# Substitutions in an antibody Fv modelled against 7,8-dihydroneopterin aldolase

The target is 7,8-dihydroneopterin aldolase from Bacteroidota.

Target sequence: MENRITINDIRSYAFHGCMAEEEKTGAFFRTDVEMETDFRQAAENDDISGTVNYAAVYGIVQAEMKIRSRLIENVAYRIFVSIKKTFPQIKHLRIRVAKLNPPMDGNVGSAAVEIND

Starting Fv, numbered sequentially along each chain: VH: QVQLQQPGAELVQPGTSVRLSCKASGYTITEYEMHWVKQRPGQGLEWIGEIYEQYDYTNYNEKFKTKATLTVDKSSSTAYMQLSSLTSEDSAVYYCTRFLFEQLSFDYWGQGTLVTVSA VL: DIQMTQSPASLSASVGETVTITCRASGNRRNYVAWYQQKQGKSPQLLVYNTNKLADGVPSRFSGSESGTQYSLKINSLQPEDFGSYYCQHFSGDSLTFGSGTKLELK

The two are predicted to dock like this:
């Protein structure tokens, strides 16, 4: 039985990127989180202590997004590690971080990194 | 058609608490951050904090972290701010306002509630 | 912690004049800035968002611009309804800061 909690479209304004201009001019980011965990007992008993606190996950994402990284891969990794450390009951974690309208040649809507375990 | 309705005034005693209301209409209150702003008479605007009910998320200006508590009742489409341990320093107009993330700004404001803490 | 230094604190001008109000953000970042108008006894109203975009219904005599960490609101050909207070606002990802305000008065 696969039980998942998803938190989609976490929006952030942040300064990730290698270019000098990116250090000064922010960009919009989207983060999506998917967590596999056994929350059956919490669901049966209406008990928040038996599941992942999605407000805490949202807070972790926003806190890590405040810390500038040169690579989107690095911020995605920090989010992944922090969530796994905070919620060791997560069996599988997927993190997707997308930079919207990145400063690249051509018309690119987003550039994204995804980390799965 | 978006409106944020606030009571015009509250007269309160020092040392008590007050809960200010902000009724949202014309949109779904849980889909946007609601922010609160303080303005003392003749002074500027001071950000108090935010609530994003969709994610059960609050974030406060450190100055207000023990003064203000933000909640939302989604069934009545009403945001609340409770101010505790009132002093004369809390006498001000308090605005609720909607944050539009795509514009990084506040697109709709309540009319403000004048809180007067009687000396 | 980004501080917004707004100047001037007050400004007297006549109808028909052009005025400029400035805000400077502390630090090196060039972020989006918003501008608000507050008439006496009323709530603030959004004029400019994302530094230079006019909110719906705002007359084209208003314009916003930036140079480095300095942000400007320009009002061309002042009208009687333009007198009041003006505030800039900066968003740094997780915190909001308002400028100290500029009171624009009829000369």
């Amino acid at each position: 039985m696969e039980n998942r909690i998803t938190i989609n479209d976490i929006r952030s304004y942040a300064f990730h990127g290698c270019m000098a201009e990116e250090e000064k001019t922010g960009a919009f980011f989207r983060t999506d989180v998917e967590m596999e965990t056994d929350f059956r007992q919490a669901a049966e008993n209406d008990d928040i202590s038996g599941t992942v606190n999605y407000a805490a996950v949202y807070g972790i994402v926003q806190a890590e997004m405040k810390i500038r990284s040169r690579l989107i891969e690095n911020v995605a990794y920090r989010i992944f590690v922090s969530i796994k450390k905070t919620f060791p009951q997560i069996k599988h974690l997927r993190i997707r971080v997308a930079k919207l309208n990145p400063p690249m040649d051509g018309n690119v809507g987003s550039a994204a990194v995804e980390i799965n375990d | 058609q978006v409106q944020l309705q606030q009571p015009g005034a509250e007269l309160v005693q020092p040392g008590t608490s007050v809960r200010l209301s902000c009724k949202a209409s014309g949109y779904t209150i849980t889909e946007y951050e609601m922010h609160w702003v303080k303005q003392r008479p003749g002074q500027g605007l001071e950000w108090i904090g935010e609530i994003y009910e969709q994610y059960d998320y609050t974030n406060y200006n450190e100055k207000f972290k023990t003064k203000a508590t933000l909640t939302v009742d989604k069934s009545s489409s009403t945001a609340y701010m409770q101010l505790s341990s009132l002093t004369s320093e809390d006498s001000a107009v308090y605005y609720c306002t909607r944050f539009l993330f795509e514009q990084l700004s506040f697109d709709y404001w309540g009319q403000g509630t004048l809180v007067t803490v009687s000396a | 912690d980004i501080q917004m230094t707004q100047s001037p604190a007050s400004l007297s001008a006549s109808v028909g004049e052009t005025v400029t109000i400035t805000c400077r953000a502390s630090g090196n970042r060039r972020n989006y800035v918003a501008w608000y108008q507050q008439k006496q006894g009323k709530s603030p109203q959004l004029l400019v968002y994302n530094t230079n975009k006019l909110a719906d219904g705002v007359p084209s005599r208003f314009s916003g611009s930036e140079s480095g960490t300095q942000y400007s609101l320009k009002i061309n050909s002042l009208q009687p309804e333009d007198f009041g207070s003006y505030y800039c606002q900066h968003f740094s990802g997780d915190s909001l800061t308002f400028g100290s305000g500029t009171k624009l008065e009829l000369k």

All structures and binding effects described here are computational predictions rather than measurements.

## Light-chain D94Q

Light-chain D94, in CDR-L3, packs against K66 on a target helix. The D94Q substitution is predicted to be neutral with respect to affinity, and the starting design remains the reference. Glutamine keeps the contact with K66, which suggests that a negative charge is dispensable here.

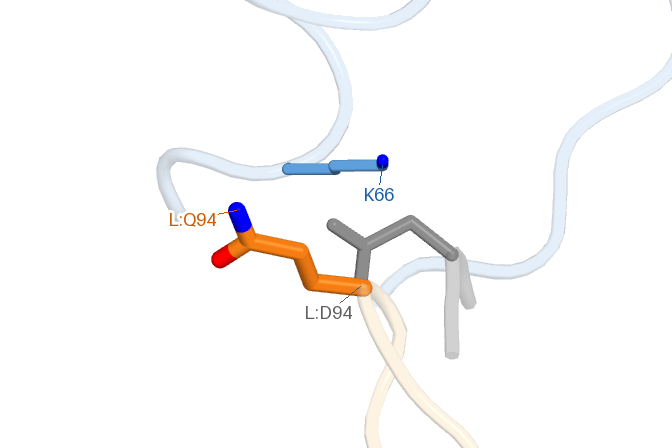
Light-chain D94Q beside target K66, with the old side chain in gray, the new one in orange and target residues in blue. In every panel, a dashed line is a polar contact in that particular model; some don't hold up in repeat predictions, and the text doesn't count them.

## Light-chain N31G

In CDR-L1, light-chain N31 rests on the target loop residue F15. N31G leaves predicted affinity essentially as it is and is not retained. Glycine gives up the packing but forms a backbone-to-backbone hydrogen bond with target K24, while light-chain R30 gains a hydrogen bond to target T25. These gains may offset the loss.

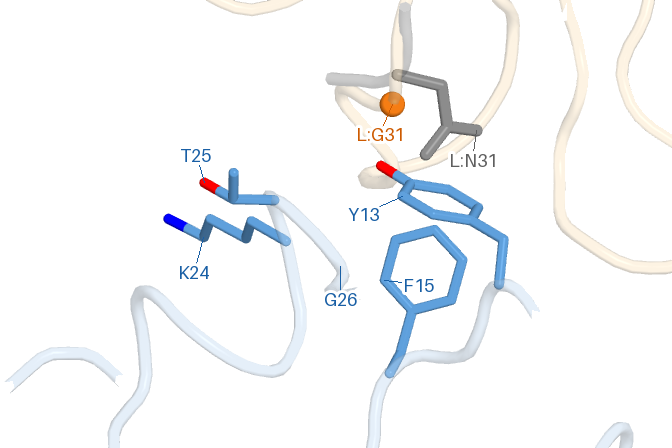
Light-chain N31G with target Y13, F15, K24, T25 and G26.

## Heavy-chain Y52F

Heavy-chain Y52, in CDR-H2, lies against Y58 on a target helix. Introduced into the reference, Y52F impairs predicted binding and is discarded. The mutant cannot be placed reliably on the target. Since phenylalanine lacks only the hydroxyl, a polar group may matter at this position.

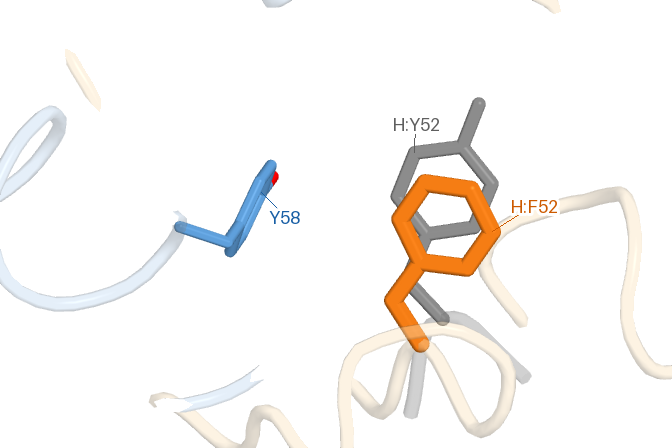
Heavy-chain Y52F beside target Y58.

## Heavy-chain D56L

Heavy-chain D56, also in CDR-H2, only grazes target A55. D56L likely makes the Fv neither a tighter nor a looser binder, so the reference stands. Leucine is just as marginal, and the position is probably too peripheral for a hydrophobic side chain to bury useful surface.

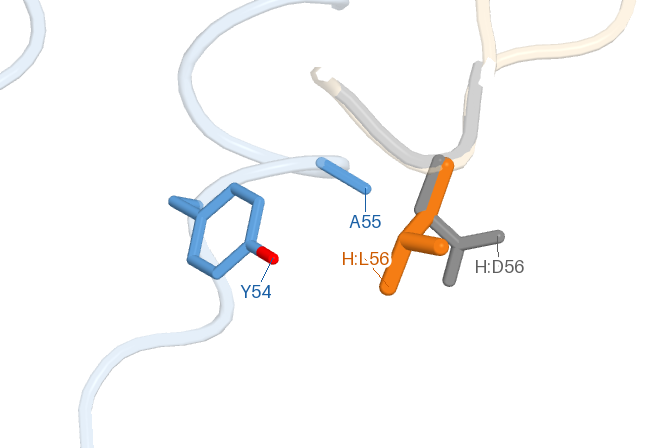
Heavy-chain D56L near target Y54 and A55.

## Heavy-chain L100I

Heavy-chain L100 lies in CDR-H3 and makes no consistent contact with the target. With L100I introduced, predicted affinity rises, and this mutant becomes the reference. Isoleucine makes no consistent contact either, so contacts do not explain the gain. Its β-branched side chain might steady the loop that presents heavy-chain F101, E102 and L104 to the target's strands.

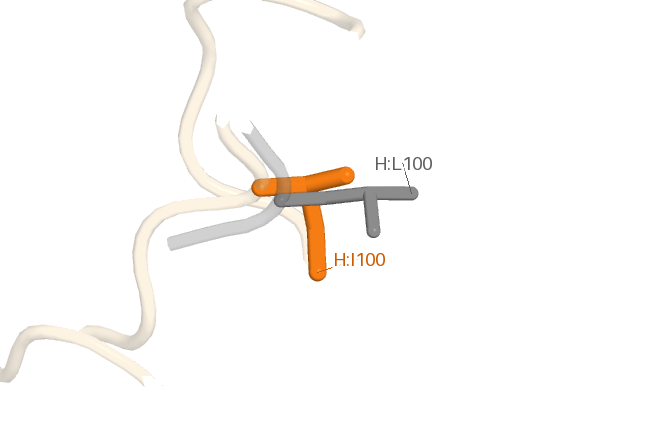
Heavy-chain L100I, with no target residue near enough to be drawn.

## Heavy-chain Y55D + light-chain Y32Q + light-chain D94Y

Heavy-chain Y55, in CDR-H2, packs against target I7 and Y58. Light-chain Y32, in CDR-L1, meets target Y13 and F28, and light-chain D94 meets target K66. Together the substitutions greatly reduce predicted affinity, and none is kept. No dependable binding mode emerges. Replacing aromatic rings with polar groups at separate hydrophobic patches is a plausible cause, but the effect cannot be assigned to any one substitution.

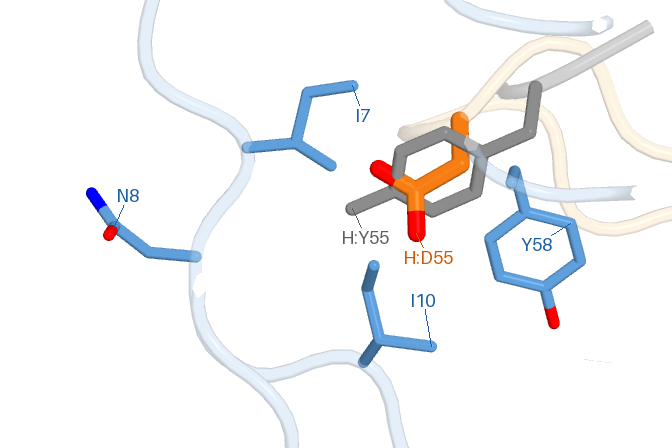
Heavy-chain Y55D with target I7, N8, I10 and Y58.

## Heavy-chain Y55W + heavy-chain Y57N + light-chain R30Y

Heavy-chain Y55 and Y57 both contact target Y58, with the former also reaching target I7 and the latter target Q62. Light-chain R30 shares a backbone hydrogen bond with target K24. The combination sharply weakens predicted affinity, and the reference is unchanged. The mutant's position on the target is uncertain. Tryptophan may be too bulky, asparagine may cover too little of the helix, or tyrosine may disturb CDR-L1; this mutant cannot separate these possibilities.

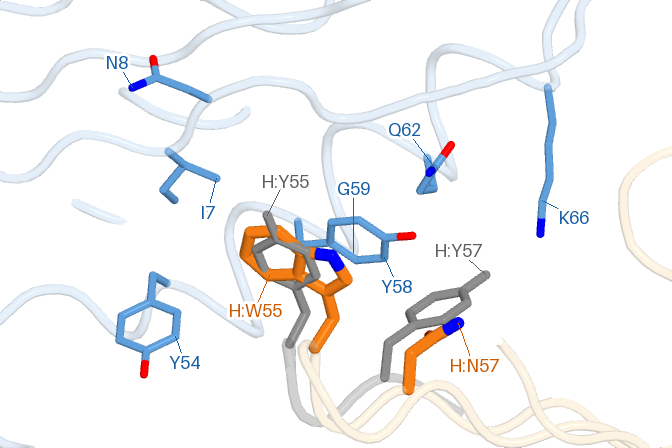
Heavy-chain Y55W + Y57N with target residues including I7, Y58, Q62 and K66.

## Heavy-chain L104Y

Heavy-chain L104, in CDR-H3, sits against the target strand residues Y13 and F28. Swapped into the reference, L104Y severely impairs predicted binding and is rejected. The modelled complex has no well-defined arrangement. A space that suits a compact aliphatic side chain probably cannot accommodate a longer, rigid ring with a polar tip.

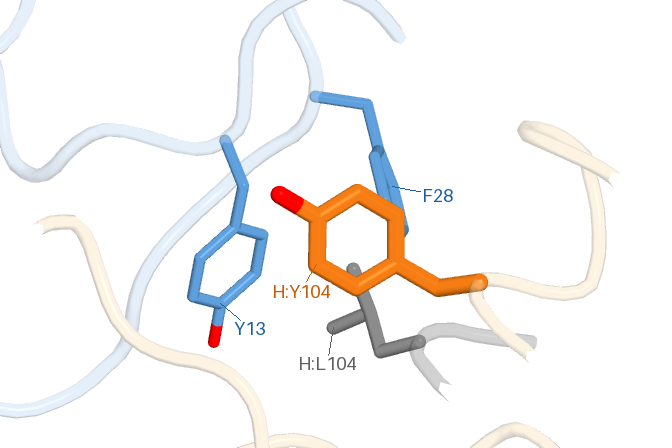
Heavy-chain L104Y against target Y13 and F28.

## Light-chain D94G

Light-chain D94 still packs against target K66 in the reference. D94G likely makes the Fv a looser binder and is not carried forward. Glycine scarcely reaches K66. Heavy-chain Y55 gains a hydrogen bond to the backbone of target N8, but heavy-chain Y52 and Y57 lose their packing on target Y58 and Q62, respectively. Since glutamine is tolerated, the position appears to need a side chain that reaches the lysine more than it needs a charge.

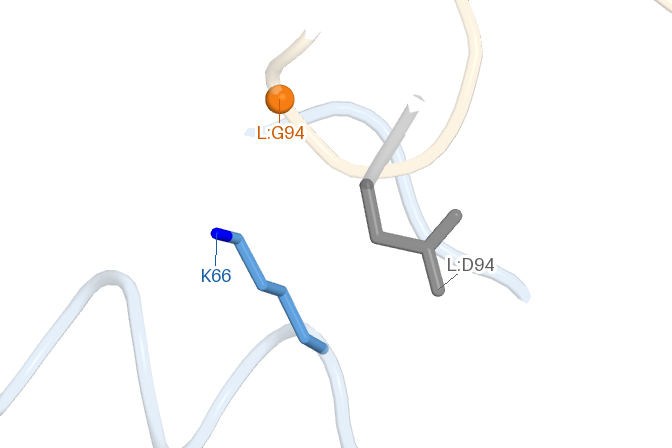
Light-chain D94G beside target K66.

## Light-chain S92D

Light-chain S92, in CDR-L3, makes only glancing contact with target F15. With S92D introduced, computed affinity increases, and the mutant becomes the new reference. Aspartate is equally distant from F15, while heavy-chain Y55 gains packing against target Y54. Local contacts do not account for the improvement, which may reflect a small shift in how the Fv sits.

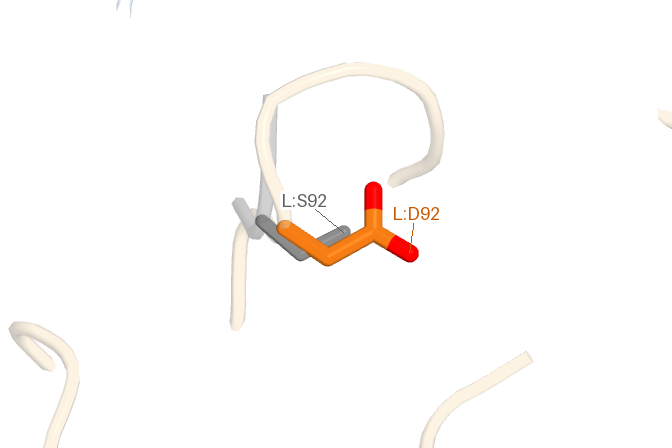
Light-chain S92D, with no target residue within drawing range.

## Heavy-chain Y52D

Heavy-chain Y52 continues to rest on target Y58. The Y52D substitution is neutral with respect to predicted affinity and is not adopted at this step. Aspartate only brushes Y58, so ring packing appears dispensable. Together with the phenylalanine result, obtained on an earlier reference, this suggests that polarity matters more here than aromaticity.

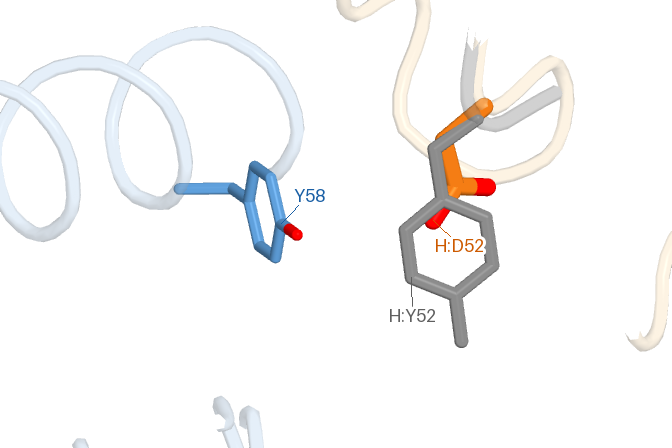
Heavy-chain Y52D beside target Y58.

## Light-chain Y32P

In the current reference, light-chain Y32 packs against target F28. Y32P leaves modelled affinity about where it was, and the reference is retained. Proline loses that contact and makes only slight contact with target Y13. Either the aromatic ring contributes little, or a more rigid CDR-L1 backbone compensates for its removal.

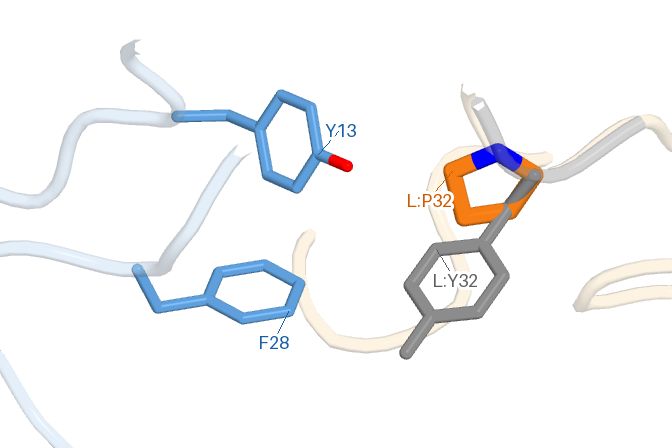
Light-chain Y32P with target Y13 and F28.

## Heavy-chain Y57D

Heavy-chain Y57 now lies along the target helix, packing on Y58 and Q62 and hydrogen bonding to K66. The Y57D change is predicted to impair binding and is set aside. Aspartate keeps only the Y58 contact, and light-chain N31 loses its packing on target F15. Although its charge complements lysine, aspartate is probably too short to span the helix as tyrosine does.

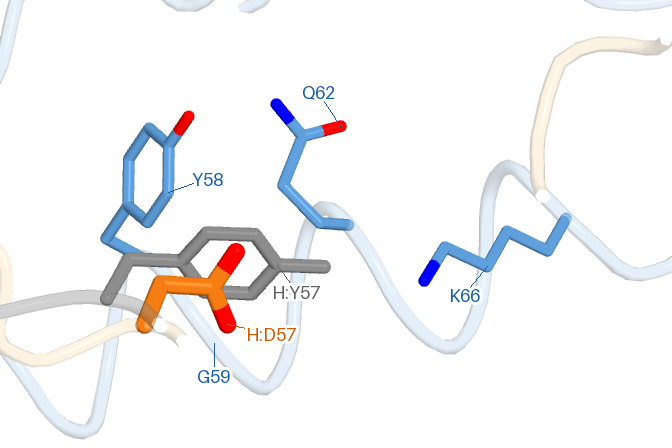
Heavy-chain Y57D with target Y58, G59, Q62 and K66.

## Heavy-chain F101N

Heavy-chain F101, in CDR-H3, covers the target strand residues R11, S12, Y13 and F28. F101N likely makes the Fv a much looser binder, and phenylalanine is kept. The prediction yields no trustworthy placement for the mutant. A small polar amide presumably cannot replace the broad nonpolar surface that the ring buries.

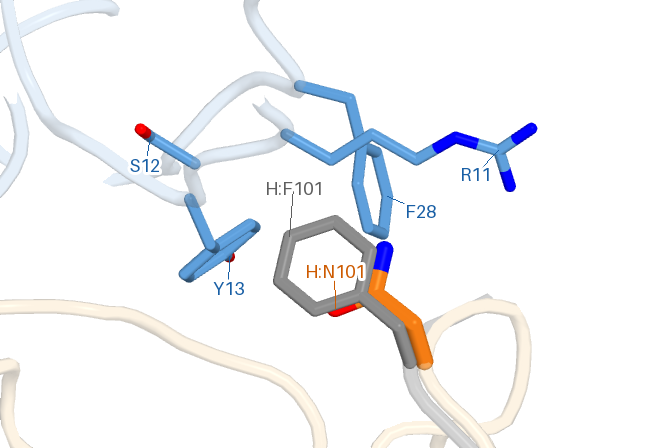
Heavy-chain F101N overlaid on the reference pose, with target R11, S12, Y13 and F28.

## Light-chain G93I

Light-chain G93, in CDR-L3, lies just within reach of target Y13 and K66. With G93I introduced, predicted affinity falls, so the reference stands. Isoleucine packs against target F15 and K66, and light-chain N31 gains a hydrogen bond to target Y13, but light-chain R30 loses its salt bridge with target E21. That loss, or strain from a branched residue replacing glycine, may outweigh the added packing.

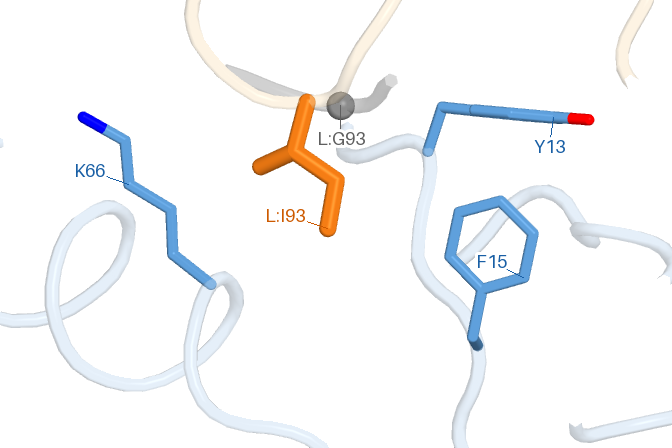
Light-chain G93I with target Y13, F15 and K66.

## Heavy-chain Y52D + heavy-chain E53P + light-chain Y32P

Heavy-chain Y52 contacts target Y58, its CDR-H2 neighbour E53 has no stable target contact, and light-chain Y32 contacts target F28. The combined substitutions enhance predicted affinity, and all are carried forward.

Heavy-chain D52 now hydrogen bonds to target Y58, heavy-chain P53 stays out of contact, and light-chain P32 grazes target Y13. Light-chain R29 gains packing on target K24. Light-chain N31 both packs against and hydrogen bonds to target Y13, while light-chain F91 loses its contact with that residue. Y52D and Y32P are each neutral alone, so the gain involves E53P or cooperation among the substitutions. Proline may shape CDR-H2 so that the aspartate can reach the hydroxyl of target Y58, but E53P is not tested alone.

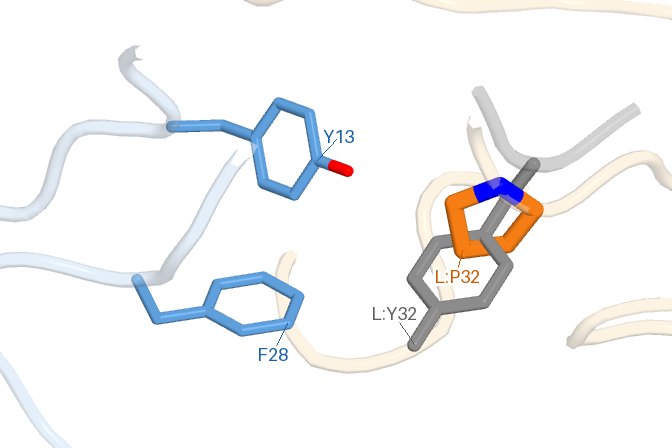
Light-chain Y32P within the combined mutant, with target Y13 and F28.

## The resulting design

The best design carries heavy-chain Y52D + E53P + L100I and light-chain Y32P + S92D. Its interface is modelled with confidence, and it is predicted to bind far better than the starting Fv.

Final sequence: VH: QVQLQQPGAELVQPGTSVRLSCKASGYTITEYEMHWVKQRPGQGLEWIGEIDPQYDYTNYNEKFKTKATLTVDKSSSTAYMQLSSLTSEDSAVYYCTRFIFEQLSFDYWGQGTLVTVSA VL: DIQMTQSPASLSASVGETVTITCRASGNRRNPVAWYQQKQGKSPQLLVYNTNKLADGVPSRFSGSESGTQYSLKINSLQPEDFGSYYCQHFDGDSLTFGSGTKLELK

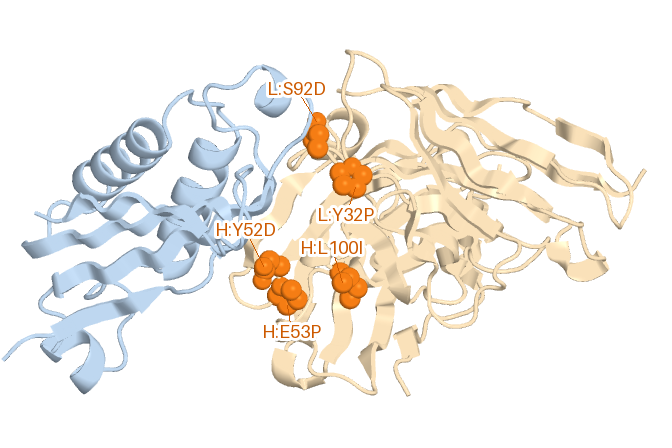
The whole final complex, with the target in pale blue, the Fv in pale orange and side chains that differ from the start as orange spheres.

## What the predictions favor against this target

The predictions favor hydrophobic coverage of target Y13 and F28, with an aromatic ring at heavy-chain 101 and a compact aliphatic side chain at heavy-chain 104. Beside them, heavy-chain E102 forms a salt bridge with target R11, although its importance is untested.

Around target Y58, the models favor a long aromatic side chain at heavy-chain 57, reaching toward target Q62 and K66, and a polar group at heavy-chain 52. Heavy-chain Y55 covers target I7 and Y58 and is prudently kept, though it is varied only in combinations. Light-chain 94 appears to need a side chain that reaches target K66, whether aspartate or glutamine. Light-chain R29, R30 and N31 engage the region around target F15 and K24, with light-chain D92 also resting on F15 in the final model.

The predictions disfavor small polar replacements at heavy-chain 57 and 101, phenylalanine at heavy-chain 52, added bulk at heavy-chain 104 or light-chain 93, and glycine at light-chain 94. Every accepted mutant alters a residue with little or no target contact, which suggests preserving the main anchors while varying the loop positions around them.